Q: What is the target, and where does the binder sit?

A: It is hydroxypyruvate isomerase from Burkholderia. A 64-residue minibinder lays its first two helices across a helical patch where hydrophobic side chains lie among charged ones.

Q: The target sequence is: MLKFSANIGLLFTEFPFEERFAAAKDAGFKAVEFPFPEGMRPSEVAGLLETAGLEQSLANMPYQPDDLGIAAAPGRETEFLERLEVAFSYAQATGCRTLHVLAGKRPAGTAQADCDETLTQNLEVAALLASTRKVTLVLEAINRRAVPDFSLSSIHHAARIVRDVAKPNVRLLLDLYHAGAVGEDMNGVLATYGADAGYVQIAGFANRNEPDDGAADYVELLARLSQVGYSGYVGCEYRPARGTTEGLAWLARHVG

The starting binder is: MSELMRFVLRFLRDILSANPDDAESFVRQARRAAKATGDPENEAFVERVAEALRQGKLAEFLAQ

This is the structural model for those sequences.
């Protein structure tokens, strides 16, 4: 049985942030994912998780809006270690065991091959450090329609980097929206990458709304995901078309 | 002490506590990071760490 995580940066935004944890729990989610709120210490967030009886299923390394991560940026290795230390401190506080390493935009004038080499080397060092903390690192491709200069735009390219790193705690973040919205063969994607994915995210393919919009057959896709042996959380990263709870009929079909 | 040196010391302690066999791989990556800073003091520091590792004295080095 798949377990679902609510992205409370997008879901339950009808409530103040601190109230979203209880709302997600009451709706049947087993976990939450979110960017850390400004002005709140990691220990305060951990308290909200504990009170609601929820896990944090995914955390991001810190990033700036203009870089979207620096893992693929040559020459910024000390800063990468600094951001990694911050991410580990947050993950330790909340008990989160899956950390998204954002590859970042390709710096101007930098060859793609140099970005790939830098990303691989940074993931190798991050994997060693993450293993001391029992943290899995996940790597996401973000399609070029969403971020034209992102250094890692293809799920197949991201998967190759993950295989080249060859660490058991470095895995693919399989965001089905980013693959499906650009017309990937979704059954092929799940057959190829689903069993070894470190994390999965979903949204409807048409407008990044609920995963029941008819453009994607999530009844079939989620059944396939289970069949290939994925047993992690499924992160629900979508914008409700109307109120969050009003759109959750799809969830009831998948939870038991 | 530079930020790189601080990170190398902190992270290497974590590696030695968890899986000492990873120390060589980490020191290789630390060399790469030190070179990228362009600061000879960072490079010299990591070479002292590497020497301590070769001599089997890394834990003693870090205890200082």

How certain is what follows?

A: Structures and binding effects alike are computed, not measured, and may be mistaken. Each trial edits the incumbent, the best design so far, and is compared with it.

Q: Binder R6, in helix 1, has no steady target contact. Is the R6Y variant tighter or looser?

A: Tighter, by prediction. The tyrosine hydrogen-bonds to target E85, which probably accounts for the gain. R6Y carries forward.

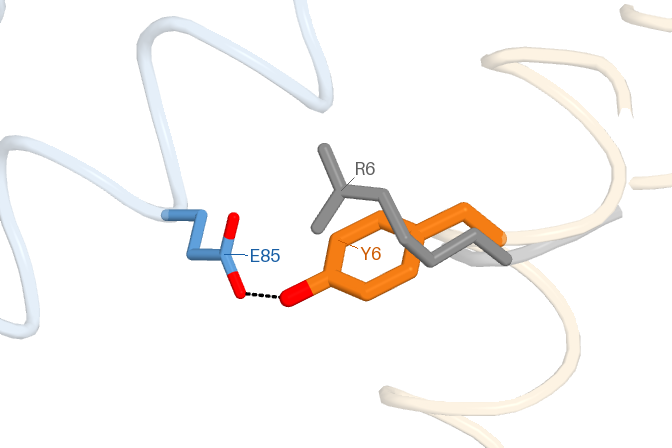
R6Y near target E85, with the old side chain gray, the new one orange and target residues blue. Only one of the repeated predictions is pictured each time, with dashes for its possible hydrogen bonds; some don't hold up in repeat predictions, and the text doesn't count them.

Q: Binder F7 lies against target L81, E82 and E85. Would binding suffer with F7R?

A: No, it is predicted to improve. Arginine keeps those contacts and adds a salt bridge to E85, although binder Y6 loses its hydrogen bond. A long chain with a positive tip seems to suit this leucine flanked by acids. F7R stays.

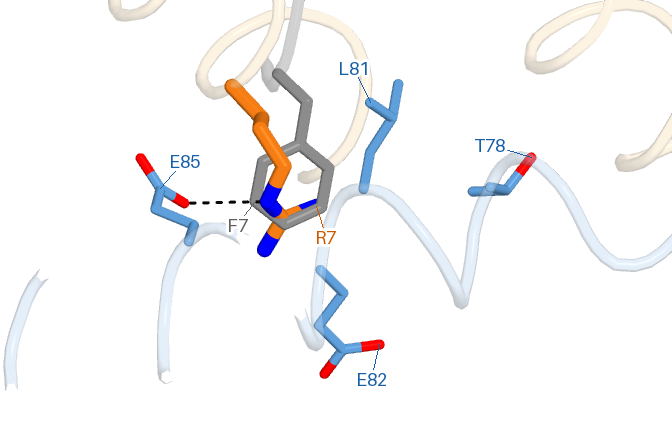
F7R beside target T78, L81, E82 and E85.

Q: Binder R10 also forms a salt bridge with target E85. How does R10S affect the favorability of binding?

A: It drops sharply in the prediction. Serine makes no lasting contact, so the missing bridge is the likely cause. The incumbent stands.

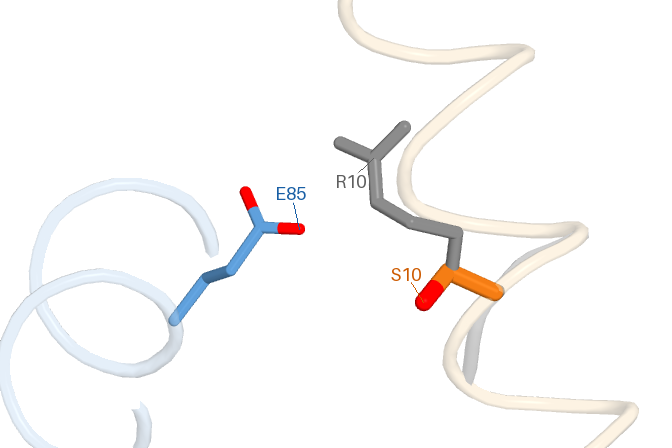
R10S near target E85.

Q: Binder I15 rests on target L129, while A34 in helix 2 grazes target T78. Is I15M with A34N tighter or looser?

A: Far looser, as modelled, and the pair is dropped. No reliable placement emerges. Methionine may fit L129 less well, but neither edit can be blamed alone.

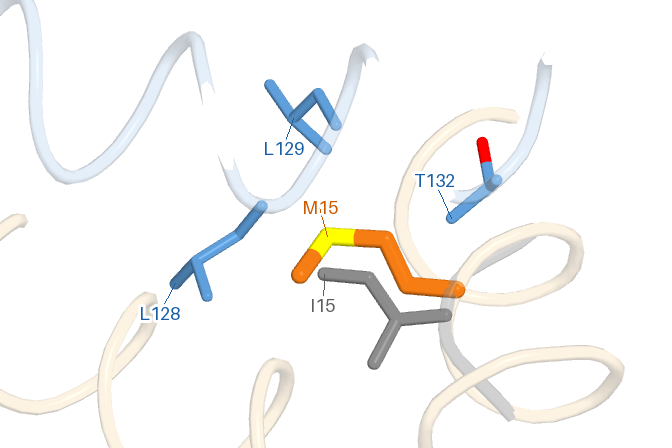
I15M overlaid on the earlier pose, with target L128, L129 and T132.

Q: Binder L4 touches target T78, and binder S25 just brushes target V125 and L128. Would L4Q with S25Y hurt binding?

A: Yes, predicted binding suffers greatly, so neither stays. The binder's position becomes uncertain. Lost hydrophobic contact or crowding by tyrosine could each contribute.

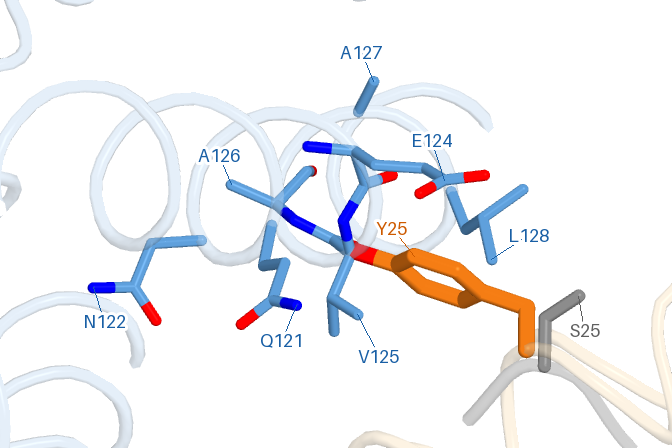
S25Y overlaid on the earlier pose, with target residues including Q121, V125 and L128.

Q: Binder F11 nestles among target L81, E85, F88 and L129, and binder D14 pairs with target R133. What do F11Y and D14N together do to favorability?

A: Computed favorability falls steeply, and both are discarded. There is no dependable pose to inspect. A hydroxyl in a largely hydrophobic spot and the loss of a salt bridge are both plausible costs.

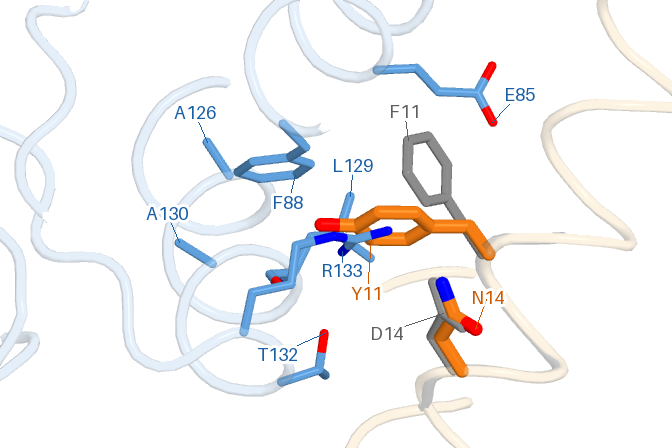
F11Y and D14N overlaid on the earlier pose, with target residues including E85, F88, L129 and R133.

Q: Binder R10 bridges to target E85, and binder A18 sits against target T132. Does R10E with A18M bind more tightly or more loosely?

A: Much more loosely, in the prediction, so the incumbent remains. The binder sits differently, and neither new residue holds a contact. Losing the E85 bridge would fit the R10S result, though methionine may contribute too.

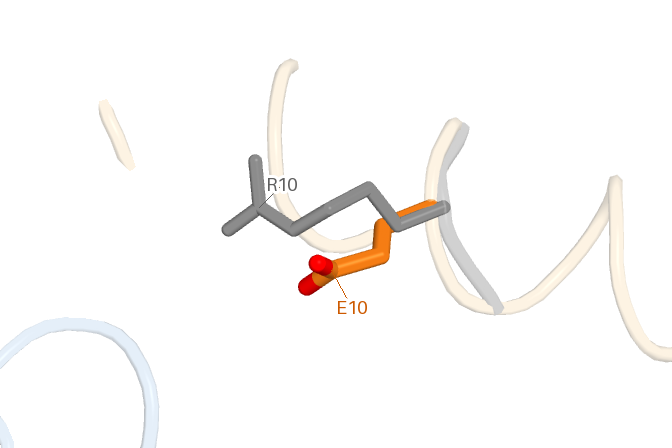
R10E with the old binder overlaid on the new pose, and no target residue close enough to draw.

Q: Binder A18 meets target T132, and D22 in helix 2 meets target L128. Would binding suffer under A18T with D22E?

A: Yes, a large loss is predicted, and neither is kept. The complex has no convincing arrangement. Both side chains grow, but the contacts do not explain the result.

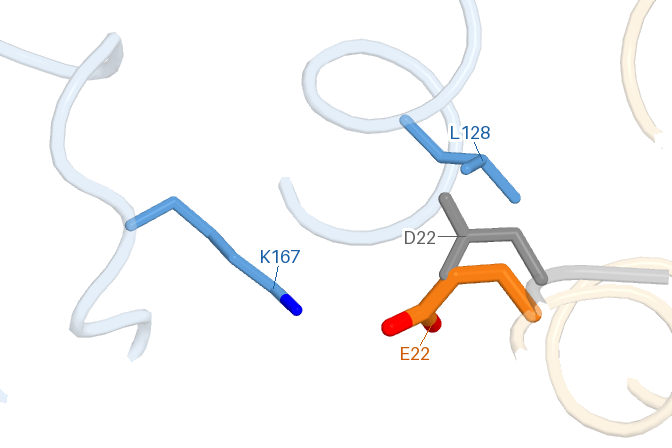
D22E with target L128 and K167.

Q: Binder A33 touches target E77 and T78, and its backbone hydrogen-bonds to T78. How does favorability respond to A33H?

A: It is predicted to go down, so alanine stays. Histidine contacts target E77 and L81 but leaves T78. Although new contacts form elsewhere, binder L4 and R7 lose some packing, suggesting that the ring is too bulky here.

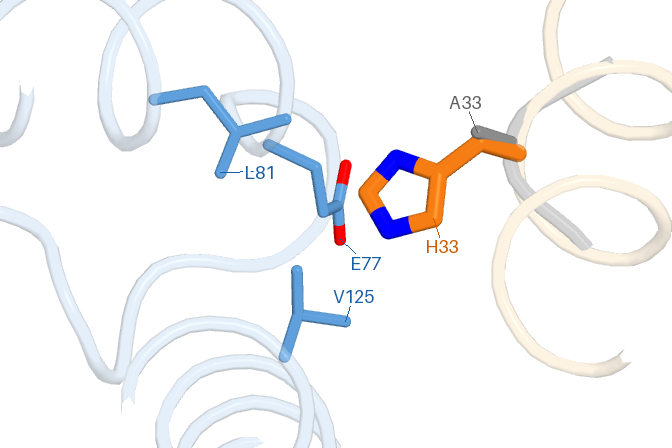
A33H with the old binder overlaid on the new pose, near target E77, L81 and V125.

Q: Binder Q29, in helix 2, hydrogen-bonds to target N122 and leans on V125. Is Q29H tighter or looser?

A: Tighter, as computed. Histidine gives up that bond and lies against target Q121 and V125, while binder N19 gains a hydrogen bond to target S131. The flat ring may cover this surface better. Q29H joins the incumbent.

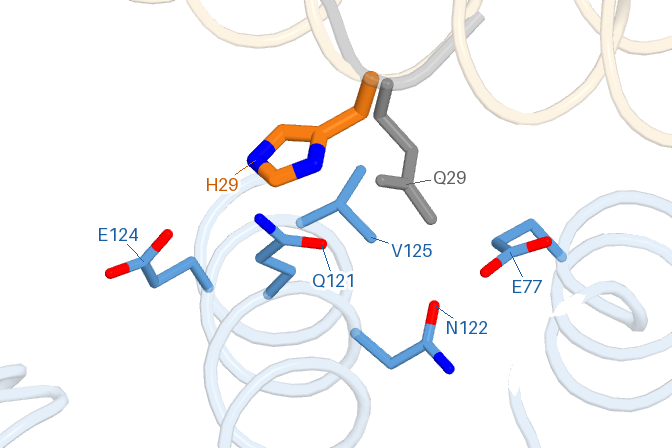
Q29H among target E77, Q121, N122, E124 and V125.

Q: Binder L4 contacts target T78, while V49 in helix 3 has no steady target contact. Would L4F with V49A weaken binding?

A: No, predicted binding improves, and both carry forward. F4 still meets T78, and A49 stays out of contact. Binder R32 gains a salt bridge to target E77, while binder A33 loses its backbone bond and A36 leaves target G75. The larger ring may help, but the two edits' effects cannot be separated.

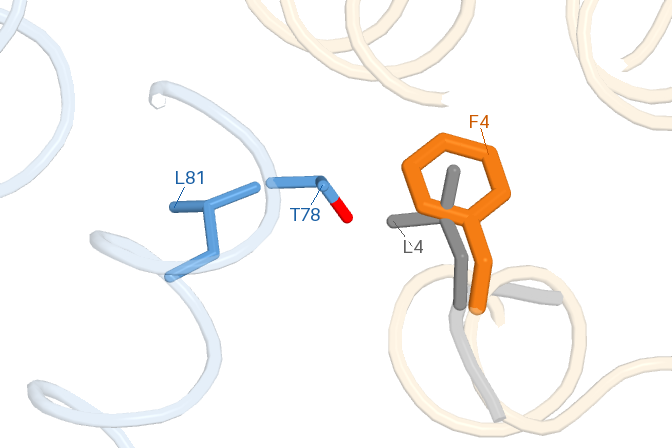
L4F beside target T78 and L81.

Q: Binder R7 runs along target L81, E82 and E85, with a salt bridge to E85. How does R7K affect favorability?

A: Modelled favorability falls a long way, so arginine remains. Lysine keeps the bridge and touches L81 and E82, but loses the packing against E85. Binder D14 and A33 lose packing too. Charge alone is apparently not enough, and arginine's broad, flat tip may matter.

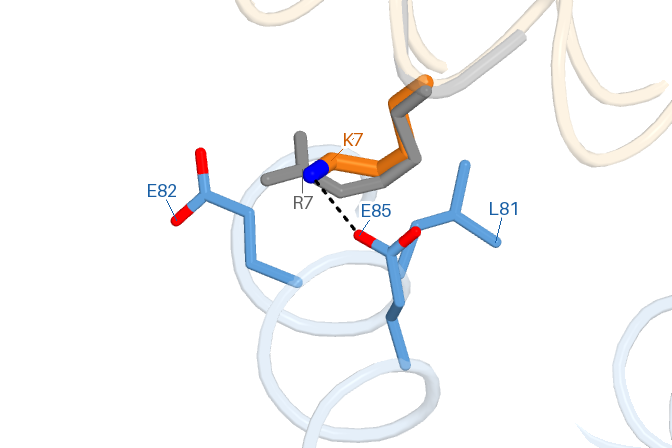
R7K beside target L81, E82 and E85.

Q: Binder R7 has those same partners, and binder H29 now touches target Q121, E124 and V125. Is the double reversion, R7F with H29Q, tighter or looser?

A: Far looser, by prediction, and it is set aside. Phenylalanine packs without the salt bridge, glutamine misses Q121, and several helix 1 contacts disappear. This agrees with the earlier single edits, though each reversion's share is unknown.

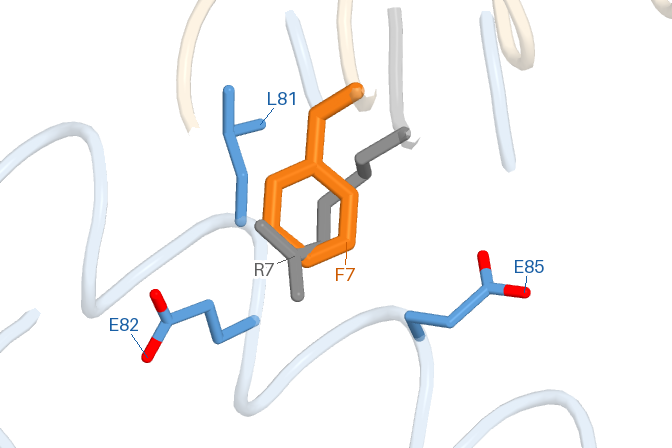
R7F beside target L81, E82 and E85.

Q: Binder F11 covers target L81, E85 and L129, and binder F26 covers target V125 and L129. Would binding suffer with F11E and F26L?

A: Yes, it is expected to weaken, so both rings stay. The pose shifts, with E11 touching L129, hydrogen-bonding to target T132 and bridging to R133. L26 keeps only V125, and binder R7 loses its packing. The new contacts seem not to repay what is lost.

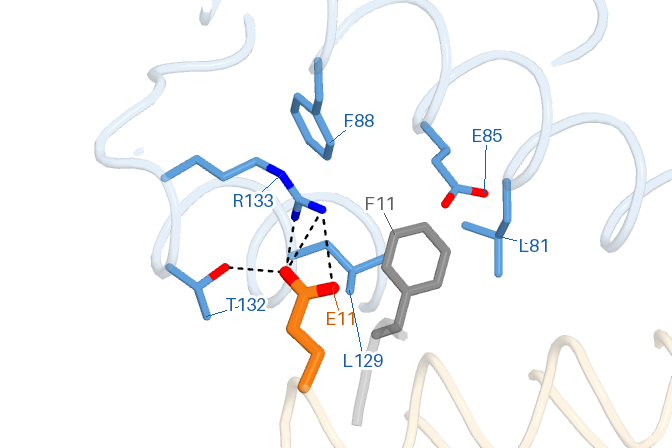
F11E with target L81, E85, F88, L129, T132 and R133.

Q: Binder D14 touches target T132 and forms a salt bridge with R133. What happens to favorability with D14Y?

A: It is predicted to fall heavily, and the edit is dropped. The binder cannot be placed with confidence. Lost charge pairing is a likely reason, consistent with the trial containing D14N, and bulk may add to it.

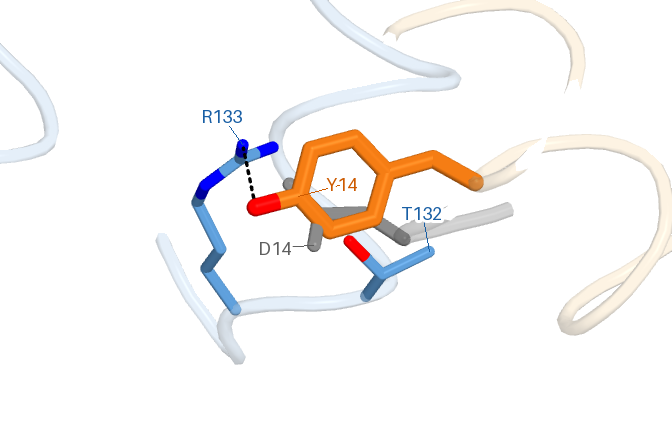
D14Y near target T132 and R133.

Q: Which design comes out best?

A: The one carrying L4F, R6Y, F7R, Q29H and V49A. It is predicted to bind far better than the start, with a confidently modelled interface. Its sequence is: MSEFMYRVLRFLRDILSANPDDAESFVRHARRAAKATGDPENEAFVERAAEALRQGKLAEFLAQ

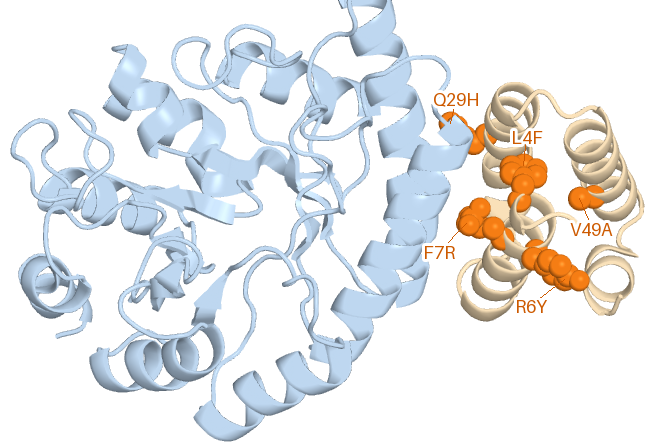
The final complex, with the target pale blue, the binder pale orange and side chains that differ from the start as orange spheres.

Q: What does this target want from a binder?

A: The predictions favor a hydrophobic center, with binder F11, I15 and F26 over target L81, V125 and L129, though these positions change only in paired edits. Around it they favor matched charges: arginines at binder positions 7 and 10 for target E85, and aspartate at 14 for target R133. On helix 2 they favor histidine at 29 against target Q121 and V125, and a small residue at 33 beside target E77 and T78. Phenylalanine at 4 is supported only together with V49A.

They disfavor lysine or phenylalanine in place of R7, removing the salt bridges at 10 or 14, and bulk at 33. Less certainly, they also disfavor polar side chains at 11.